The target is a DUF4265 domain-containing protein from Streptosporangiaceae.

Target sequence: MTVSDRVKVLFHLDRDEDGWPPVGAESVWGELTEDPHVVRLANVPFFVCGVAWGDEVRIRQADAGGLREYESLVRESGHSTVRIVFHDEACVAEVRARLADLGCDWEGVSAFPNLIAVNIPSELPYGRLRAWLDENRAAGLFDFEEGCISDRHRAAWQQVNQ

Starting nanobody, numbered sequentially rather than by an antibody scheme: QVQLQESGGGLEQPGGSLRLSCATSGVIPLLFAMGWYRQAPGKQRELVATFRYGEDPEYADFVEGRFTISRDNAKNTVYLQMNGLRPEDTAVYYCHAKVSLGFRPPRENYWGQGTQVTVSS

This is the structural model for those sequences.
Amino acid sequence: MTVSDRVKVLFHLDRDEDGWPPVGAESVWGELTEDPHVVRLANVPFFVCGVAWGDEVRIRQADAGGLREYESLVRESGHSTVRIVFHDEACVAEVRARLADLGCDWEGVSAFPNLIAVNIPSELPYGRLRAWLDENRAAGLFDFEEGCISDRHRAAWQQVNQ
Amino acid sequence: QVQLQESGGGLEQPGGSLRLSCATSGVIPLLFAMGWYRQAPGKQRELVATFRYGEDPEYADFVEGRFTISRDNAKNTVYLQMNGLRPEDTAVYYCHAKVSLGFRPPRENYWGQGTQVTVSS
């Protein structure tokens, strides 16, 4: 039984003409699976889009022990990722407290102190969370974007909005 | 709203030094770049130095290693250390920031009011 079977998966990022996101690649921690070409992601993707915590992804390694590069999604975990950029510093503590009450983990990066990436657990009803996000954006407290919305969360949101 | 305020300009002799600073106020959601431009009378505004996140500083050719841009990440403040000043460096120096209020375009350009640098002949 191995302990700390963690590896990094490298994602190449498409930057727009203004240089966003501000890096060309991001490494996300993952856990080895029984298949040596499949890794389960084990932290919140920050800039990368289309994957979330717990997703199983196929990787490519040129050599044994070499760099693991993301190739494709194998299985969604059902978690989702949202990024929040704060416009009002006064709301940060309240927003973080609300996310914690909902069971959402989040990560920040020092270069962008007003930006966080939020993991949305698969069991959390996305429609209600999304309405709350929309309200705060409309109030001018923050903006947000969906980094990865799982099929489970998307289906639940579509039912609420019909 | 983002506001930029330059300081540190003044009169110097050739070969002298000045340190410009650009302070920001307000929340800066996403800062893409900050830097310095200058404009001499009758000339177009031109880049002096810029600092983009994740990249080394970029300098105009005329700087020739005499100026150094630096950044205080905690304050979103940019400095321009100007050494070896020459009469042709005489200009108004403007702080510039490229900022986005959200994750999508457009990006917005913010300019300070400028600080005068004069190098005697």
């Amino acid at each position: 039984m191995t302990v700390s079977d963690r590896v990094k998966v490298l994602f190449h990022l498409d930057r727009d003409e203004d240089g966003w996101p501000p890096v060309g690649a991001e490494s996300v921690w993952g856990e080895l699976t029984e298949d040596p070409h499949v890794v389960r992601l084990a932290n919140v993707p920050f800039f990368v889009c289309g994957v979330a915590w717990g997703d199983e992804v196929r990787i490519r390694q040129a050599d044994a022990g070499g760099l693991r590069e993301y190739e494709s999604l194998v299985r969604e975990s059902g978690h989702s990722t949202v990024r929040i950029v704060f416009h009002d510093e006064a709301c940060v503590a309240e927003v973080r407290a609300r996310l914690a009450d909902l069971g959402c983990d989040w990560e920040g990066v020092s270069a962008f102190p007003n930006l966080i990436a939020v993991n949305i657990p698969s069991e959390l009803p996305y429609g209600r969370l999304r309405a709350w996000l929309d309200e705060n954006r409309a109030a001018g407290l923050f903006d947000f974007e969906e980094g990865c919305i799982s099929d489970r969360h998307r289906a639940a949101w579509q039912q609420v909005n019909q | 709203q983002v506001q930029l305020q330059e300081s540190g300009g003044g009169l110097e002799q050739p070969g002298g030094s000045l340190r410009l600073s650009c302070a920001t106020s307000g929340v800066i959601p996403l800062l893409f770049a900050m830097g310095w431009y200058r404009q001499a009378p009758g000339k177009q505004r031109e880049l002096v130095a810029t600092f983009r996140y994740g990249e080394d500083p970029e300098y105009a050719d005329f700087v020739e290693g005499r100026f150094t841009i630096s950044r205080d990440n905690a304050k979103n403040t940019v400095y321009l250390q100007m050494n070896g000043l020459r009469p042709e460096d005489t200009a108004v120096y403007y702080c510039h920031a490229k900022v986005s209020l959200g994750f999508r375009p457009p990006r917005e350009n913010y300019w300070g009011q400028g600080t005068q640098v004069t190098v005697s002949s």

All structures and binding outcomes here are computed predictions, with no affinity measurements behind them.

## Round 1

P29F+L30N+R107Y is inferior by the score to the starting design, which remains the parent. In the parent's CDR1, P29 rests against target H87 and L30 against target W20 and V85, while R107 in CDR3 forms salt bridges with target D16 and D18. The variant cannot be placed reliably. A polar asparagine on a hydrophobic surface and the loss of a complementary charge are plausible costs, but their effects are not separated.

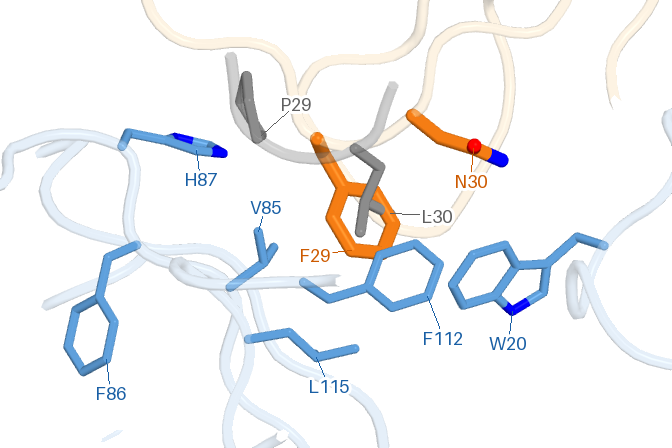
L30N and P29F near target W20, V85 and H87, with old side chains gray, new ones orange and target residues blue. The close-ups each come from a single predicted structure, whose polar contacts are dashed; only those that persist from model to model count as bonds in the text.

## Round 2

The calculation disfavors F103W. The parent's F103, in CDR3, lies against target strand residues R83, I84, V85, L115, D143, F144 and E145. With tryptophan, no dependable binding mode emerges, suggesting that this site does not readily accept the larger ring system.

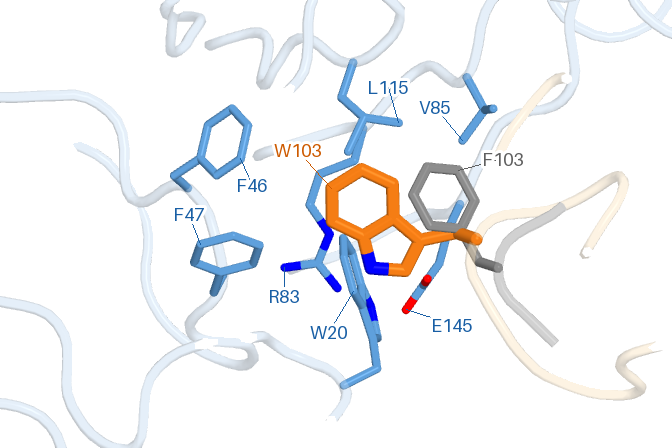
F103W with target W20, F47, R83, V85, L115 and E145.

## Round 3

F32Y+F103A+R107K is also inferior by the score, and its placement is uncertain. In the parent, CDR1 residue F32 touches target D18 and W20. Tyrosine keeps that ring and lysine keeps the charge at 107, whereas alanine removes the ring that meets the target strands. F103A is thus the likeliest cause, although it is not tested alone.

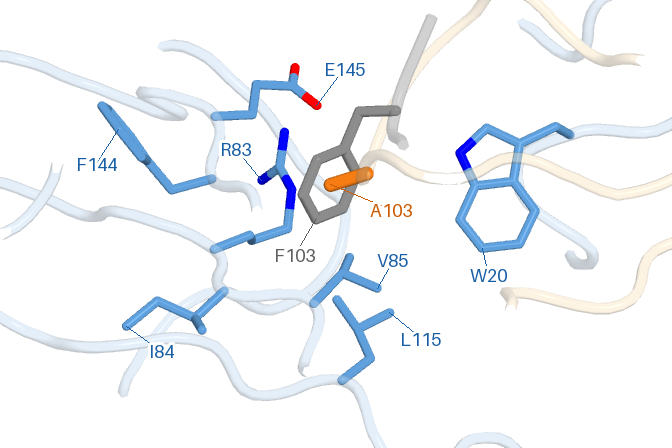
F103A with target R83, I84, V85, L115 and F144.

## Round 4

Y53G leaves the score essentially unchanged, and the parent is kept. Y53 in CDR2 contacts target P22, A111 and F112, whereas glycine only grazes P22. Despite these contacts, the tyrosine appears to contribute little overall.

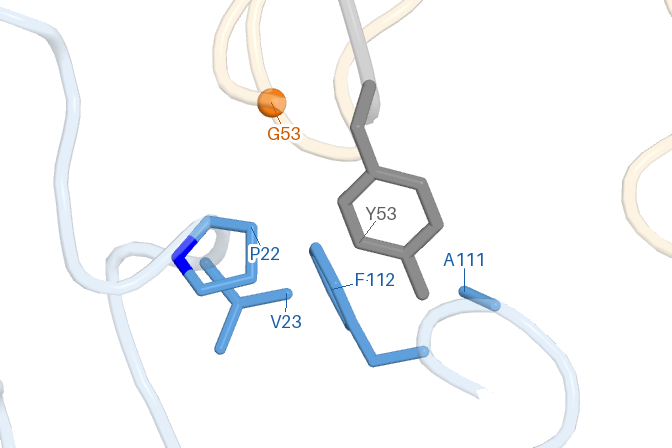
Y53G with target P22, V23, A111 and F112.

## Round 5

The calculation is indifferent to V27F+L31F+L101G, which is not retained. In CDR1, V27 touches target H87, and F27 extends this to F86, D88, E89 and N114. Binder L31 brushes target F112, while F31 finds no stable partner. In CDR3, G101 preserves the hydrogen bond from L101 to target H87, as a backbone interaction allows. Elsewhere, binder F32 gains target G19 and binder Y53 loses target P22. The wider contact at 27 brings no net benefit in this combination.

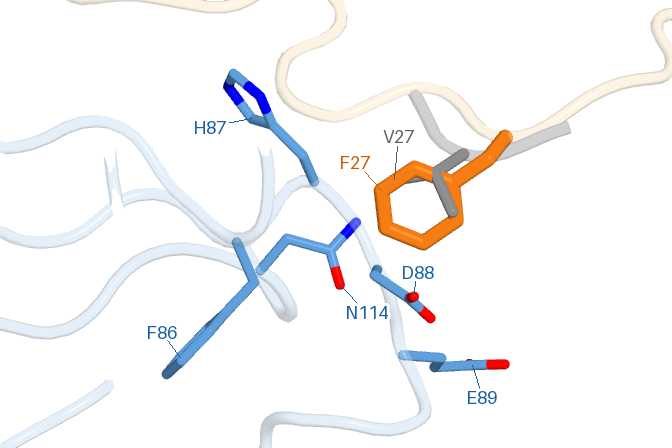
V27F with target F86, H87, D88, E89 and N114.

## Round 6

L30F+F32L+K98R is strongly favored by the calculation and becomes the parent. F30 keeps the leucine's contacts with target W20 and V85 and adds F47, F112 and L115. L32 stays on target W20 but exchanges D18 for P22. In CDR3, R98 retains the lysine's salt bridge to target D18 and also lies against that residue.

The neighboring contacts shift. Binder R52 hydrogen-bonds to the backbone of target D16, though near the like-charged R15, and the binder's Y53 backbone bonds to target R15. The binder's I28, P29 and Y53 lose target N114, H87 and A111, respectively. Fuller coverage of a hydrophobic patch by F30 is a reasonable explanation for the gain, but no substitution is isolated.

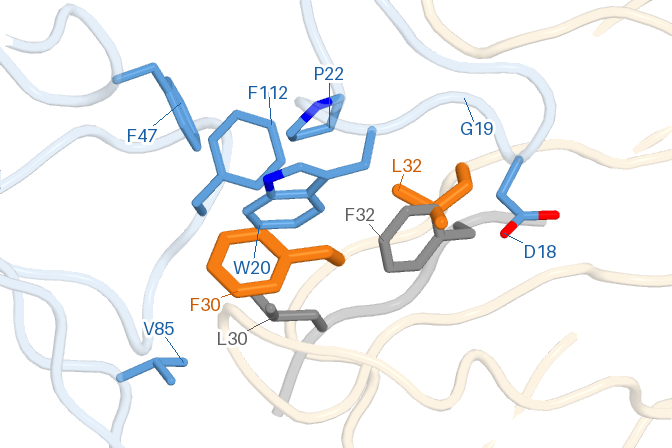
L30F and F32L with target D18, W20, P22, F47, V85 and F112.

## Round 7

F103Y is markedly inferior by the score. In this parent, F103 also reaches target W20 and forms a backbone hydrogen bond to D143. Tyrosine gains target F47 and a hydrogen bond to the F46 backbone, but loses I84, F144 and all contact with D143. Binder P29 picks up target V85. Accommodating the hydroxyl seems to displace the residue from its position along the strands, a cost the new hydrogen bond does not repay.

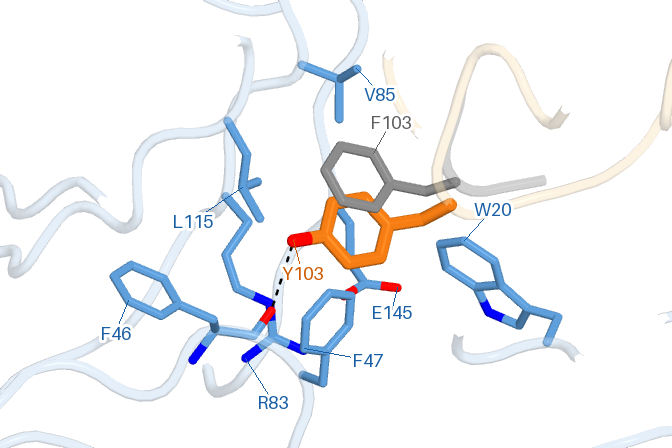
F103Y with target W20, F46, F47, R83, V85 and L115.

## Round 8

R52P+Y53G+R104Y is superior by the score and is carried forward. In CDR2, P52 and G53 only skim target R15, with G53 also brushing P22. Their predecessors' hydrogen bonds and ring contacts disappear. In CDR3, R104 forms a salt bridge with target D143 but sits against target R137, whereas Y104 lies on E145. Binder L32 gains target G19, and binder R98 loses its salt bridge to D18.

Both replaced arginines are close to target arginines in the parent, so relief of repulsion may outweigh the lost polar bonds. The individual contributions are unresolved.

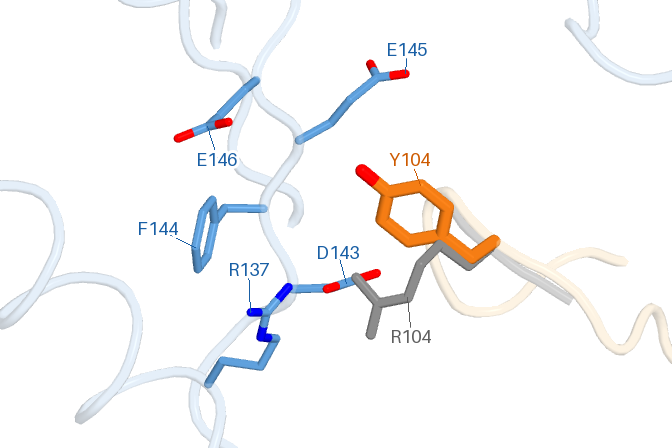
R104Y with target R137, D143, F144, E145 and E146.

## Round 9

The calculation heavily disfavors F103L. The parent's extensive contacts with target W20 and the strands give way to an unreliable placement. Since leucine is also nonpolar, hydrophobicity alone seems insufficient. Together with the tryptophan and tyrosine results, this points to a need for the size and flat shape of a plain phenyl ring.

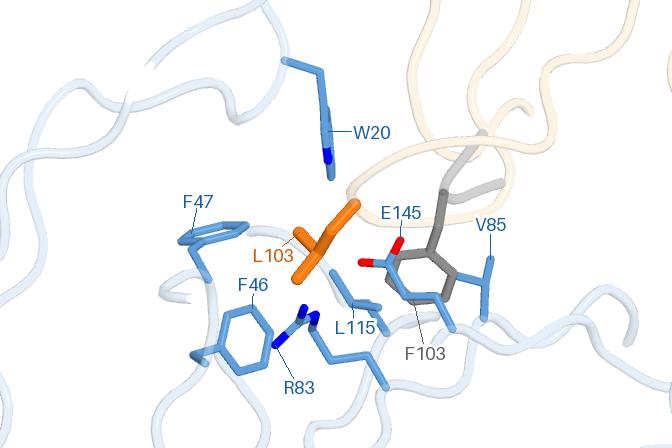
F103L with target W20, F47, R83, V85 and L115.

## Round 10

G54Y is favored by the calculation and gives the next parent. Glycine at this CDR2 position scarcely reaches target P22. Tyrosine lies against P22, V23 and F112, and its backbone hydrogen-bonds to that of P22. Binder E55 leaves target R15 and bonds to the G24 backbone, while binder F30 loses a contact with P22. This single substitution probably helps by covering nonpolar surface and seating CDR2 along the target loop.

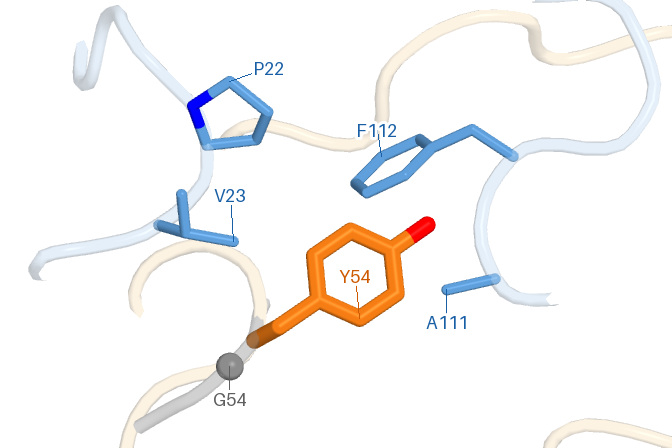
G54Y with target P22, V23, A111 and F112.

## Round 11

P52T+G102L+F103W is far inferior by the score and yields no trustworthy complex. In the parent, P52 lightly touches target R15 and P22, and G102 in CDR3 brushes W20, V85 and D143. Leucine could crowd that close approach, but F103W, already disfavored alone in round 2, may be explanation enough.

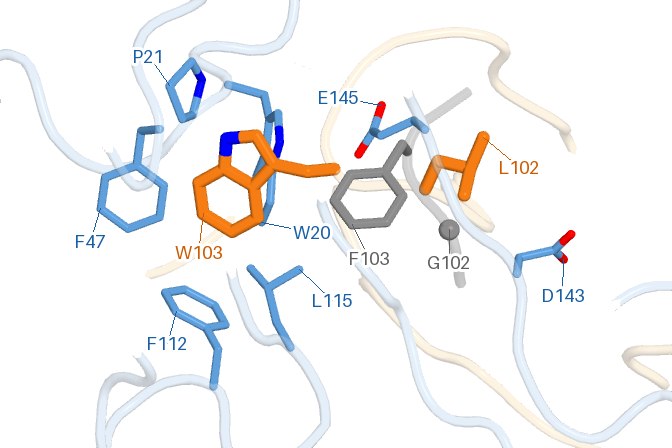
F103W and G102L with target W20, F47, F112, L115, D143 and E145.

## Round 12

R107E is strongly disfavored by the calculation. R107 now lies against target D18 and W20, and with glutamate the nanobody has no well-defined position. The likely reason is that a negative charge is brought beside D18, while the long arginine side chain is removed from W20.

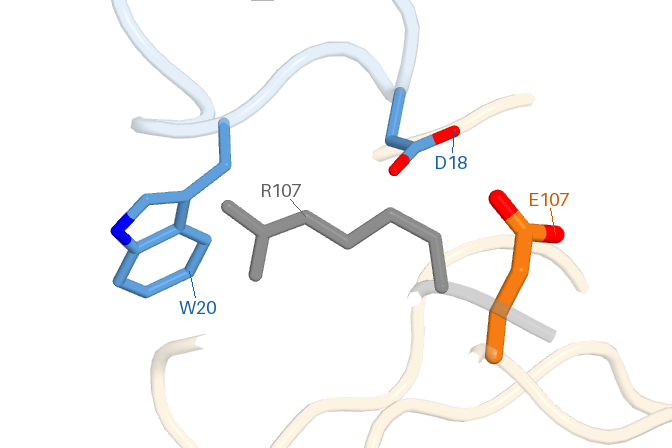
R107E with target D18 and W20.

## Round 13

By the score, P29Y+E55S+F103Y is much inferior to the parent, and the modelled complex is unreliable. The parent's P29 only grazes target V85 and F112, while E55 touches V23 and hydrogen-bonds to the G24 backbone. Serine may be too short to do the same. However, F103Y carries a large penalty alone in round 7, so little can be concluded about the other substitutions.

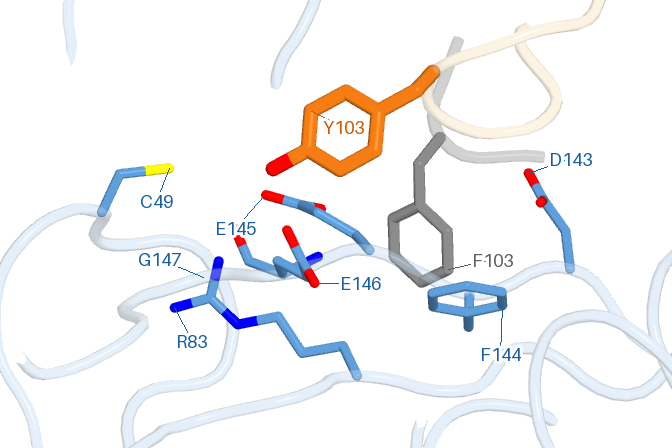
F103Y, with the variant laid onto the parent's pose, near target R83, D143, F144 and E145.

## Round 14

The calculation strongly disfavors F30L+Y54L+Y104R. L30 keeps target W20, V85 and L115 but loses F47 and F112. L54 keeps the tyrosine's nonpolar partners and adds target A111, yet lacks the backbone bond to P22. R104 gives up target E145 and finds no lasting replacement.

Binder L32 also loses target R15, G19 and P22, while binder residues 27 to 29 regain their starting contacts with H87 and N114. CDR1 appears to slip back toward its original arrangement. This fits a role for the aromatic residues, without showing which matters most.

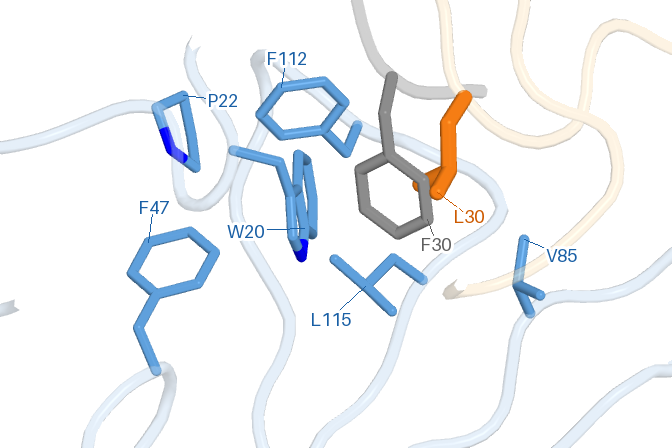
F30L with target W20, P22, F47, V85, F112 and L115.

## Round 15

L32A+G53A+Y54N is substantially inferior by the score, with no credible binding mode. The parent's L32 contacts target G19, W20 and P22 and makes a backbone hydrogen bond to R15. Alanine there and asparagine at 54 both offer less nonpolar surface to this target loop, which probably contributes. The effect of adding a methyl group at 53, where glycine brushes target R15 and P22, cannot be separated.

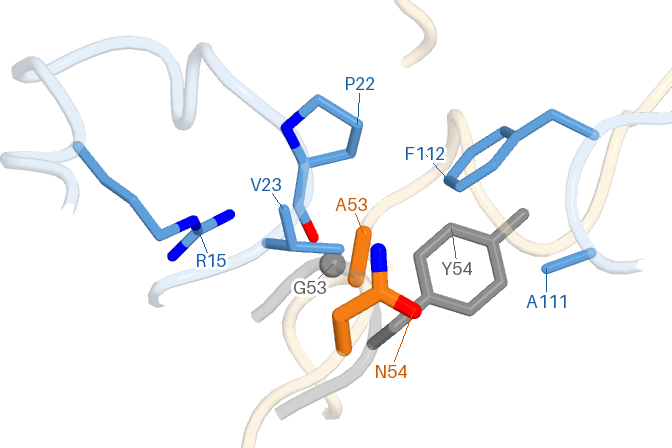
Y54N and G53A, with the variant laid onto the parent's pose, near target R15, P22, V23 and F112.

## Round 16

P52L+F103P+R107P is heavily disfavored by the calculation and cannot be positioned with confidence. Leucine enlarges a residue that only skims target R15 and P22. The prolines remove the phenyl ring that meets the target strands and the arginine beside target D18 and W20. They also constrain the CDR3 backbone and lack an amide hydrogen, so several causes are plausible.

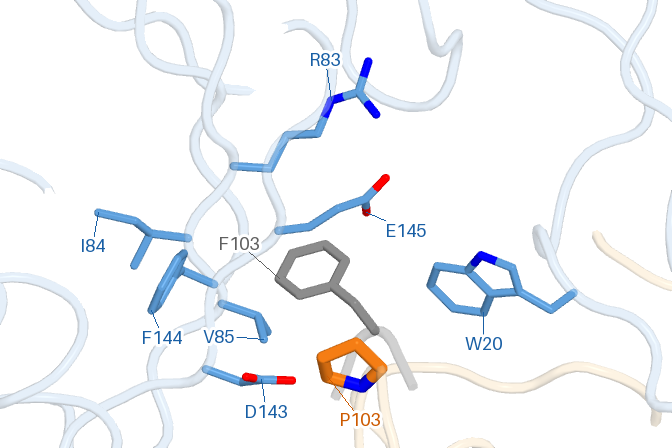
F103P, with the variant laid onto the parent's pose, near target R83, I84, V85, D143 and F144.

## Final design and target preferences

The best design is the parent from round 10, carrying L30F+F32L+R52P+Y53G+G54Y+K98R+R104Y. It is far superior to the start by the score, and its interface is predicted with confidence.

Final sequence: QVQLQESGGGLEQPGGSLRLSCATSGVIPFLLAMGWYRQAPGKQRELVATFPGYEDPEYADFVEGRFTISRDNAKNTVYLQMNGLRPEDTAVYYCHARVSLGFYPPRENYWGQGTQVTVSS

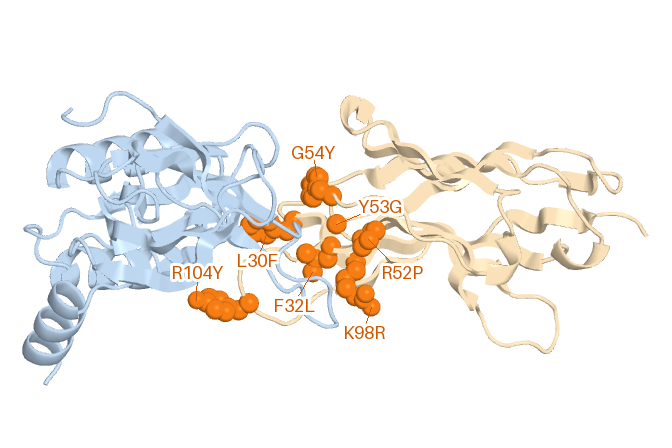
The final complex, with the target pale blue, the binder pale orange and side chains that differ from the start as orange spheres.

The predictions favor a largely hydrophobic interface built around target W20 and the nearby strands. Single substitutions give the clearest support for three binder positions: phenylalanine at 103 against target W20, R83 to V85, L115 and D143 to E145; tyrosine at 54 against P22, V23 and F112; and arginine rather than glutamate at 107 beside D18 and W20.

Combined substitutions support, less directly, an aromatic binder residue at 30 for target W20, F47, V85, F112 and L115, and leucine at 32 for the loop from G19 to P22. They also support arginine at 98 near target D18 and tyrosine at 104 on E145. Hydrogen bonds from the binder backbone at 32, 54, 101 and 103, and from binder E55 to the target G24 backbone, complete the modelled interface.

The predictions argue against replacing binder F103, even conservatively, and against negative charge at 107. More tentatively, they disfavor smaller side chains at 30, 32 and 54, and binder arginines next to target R15 or R137.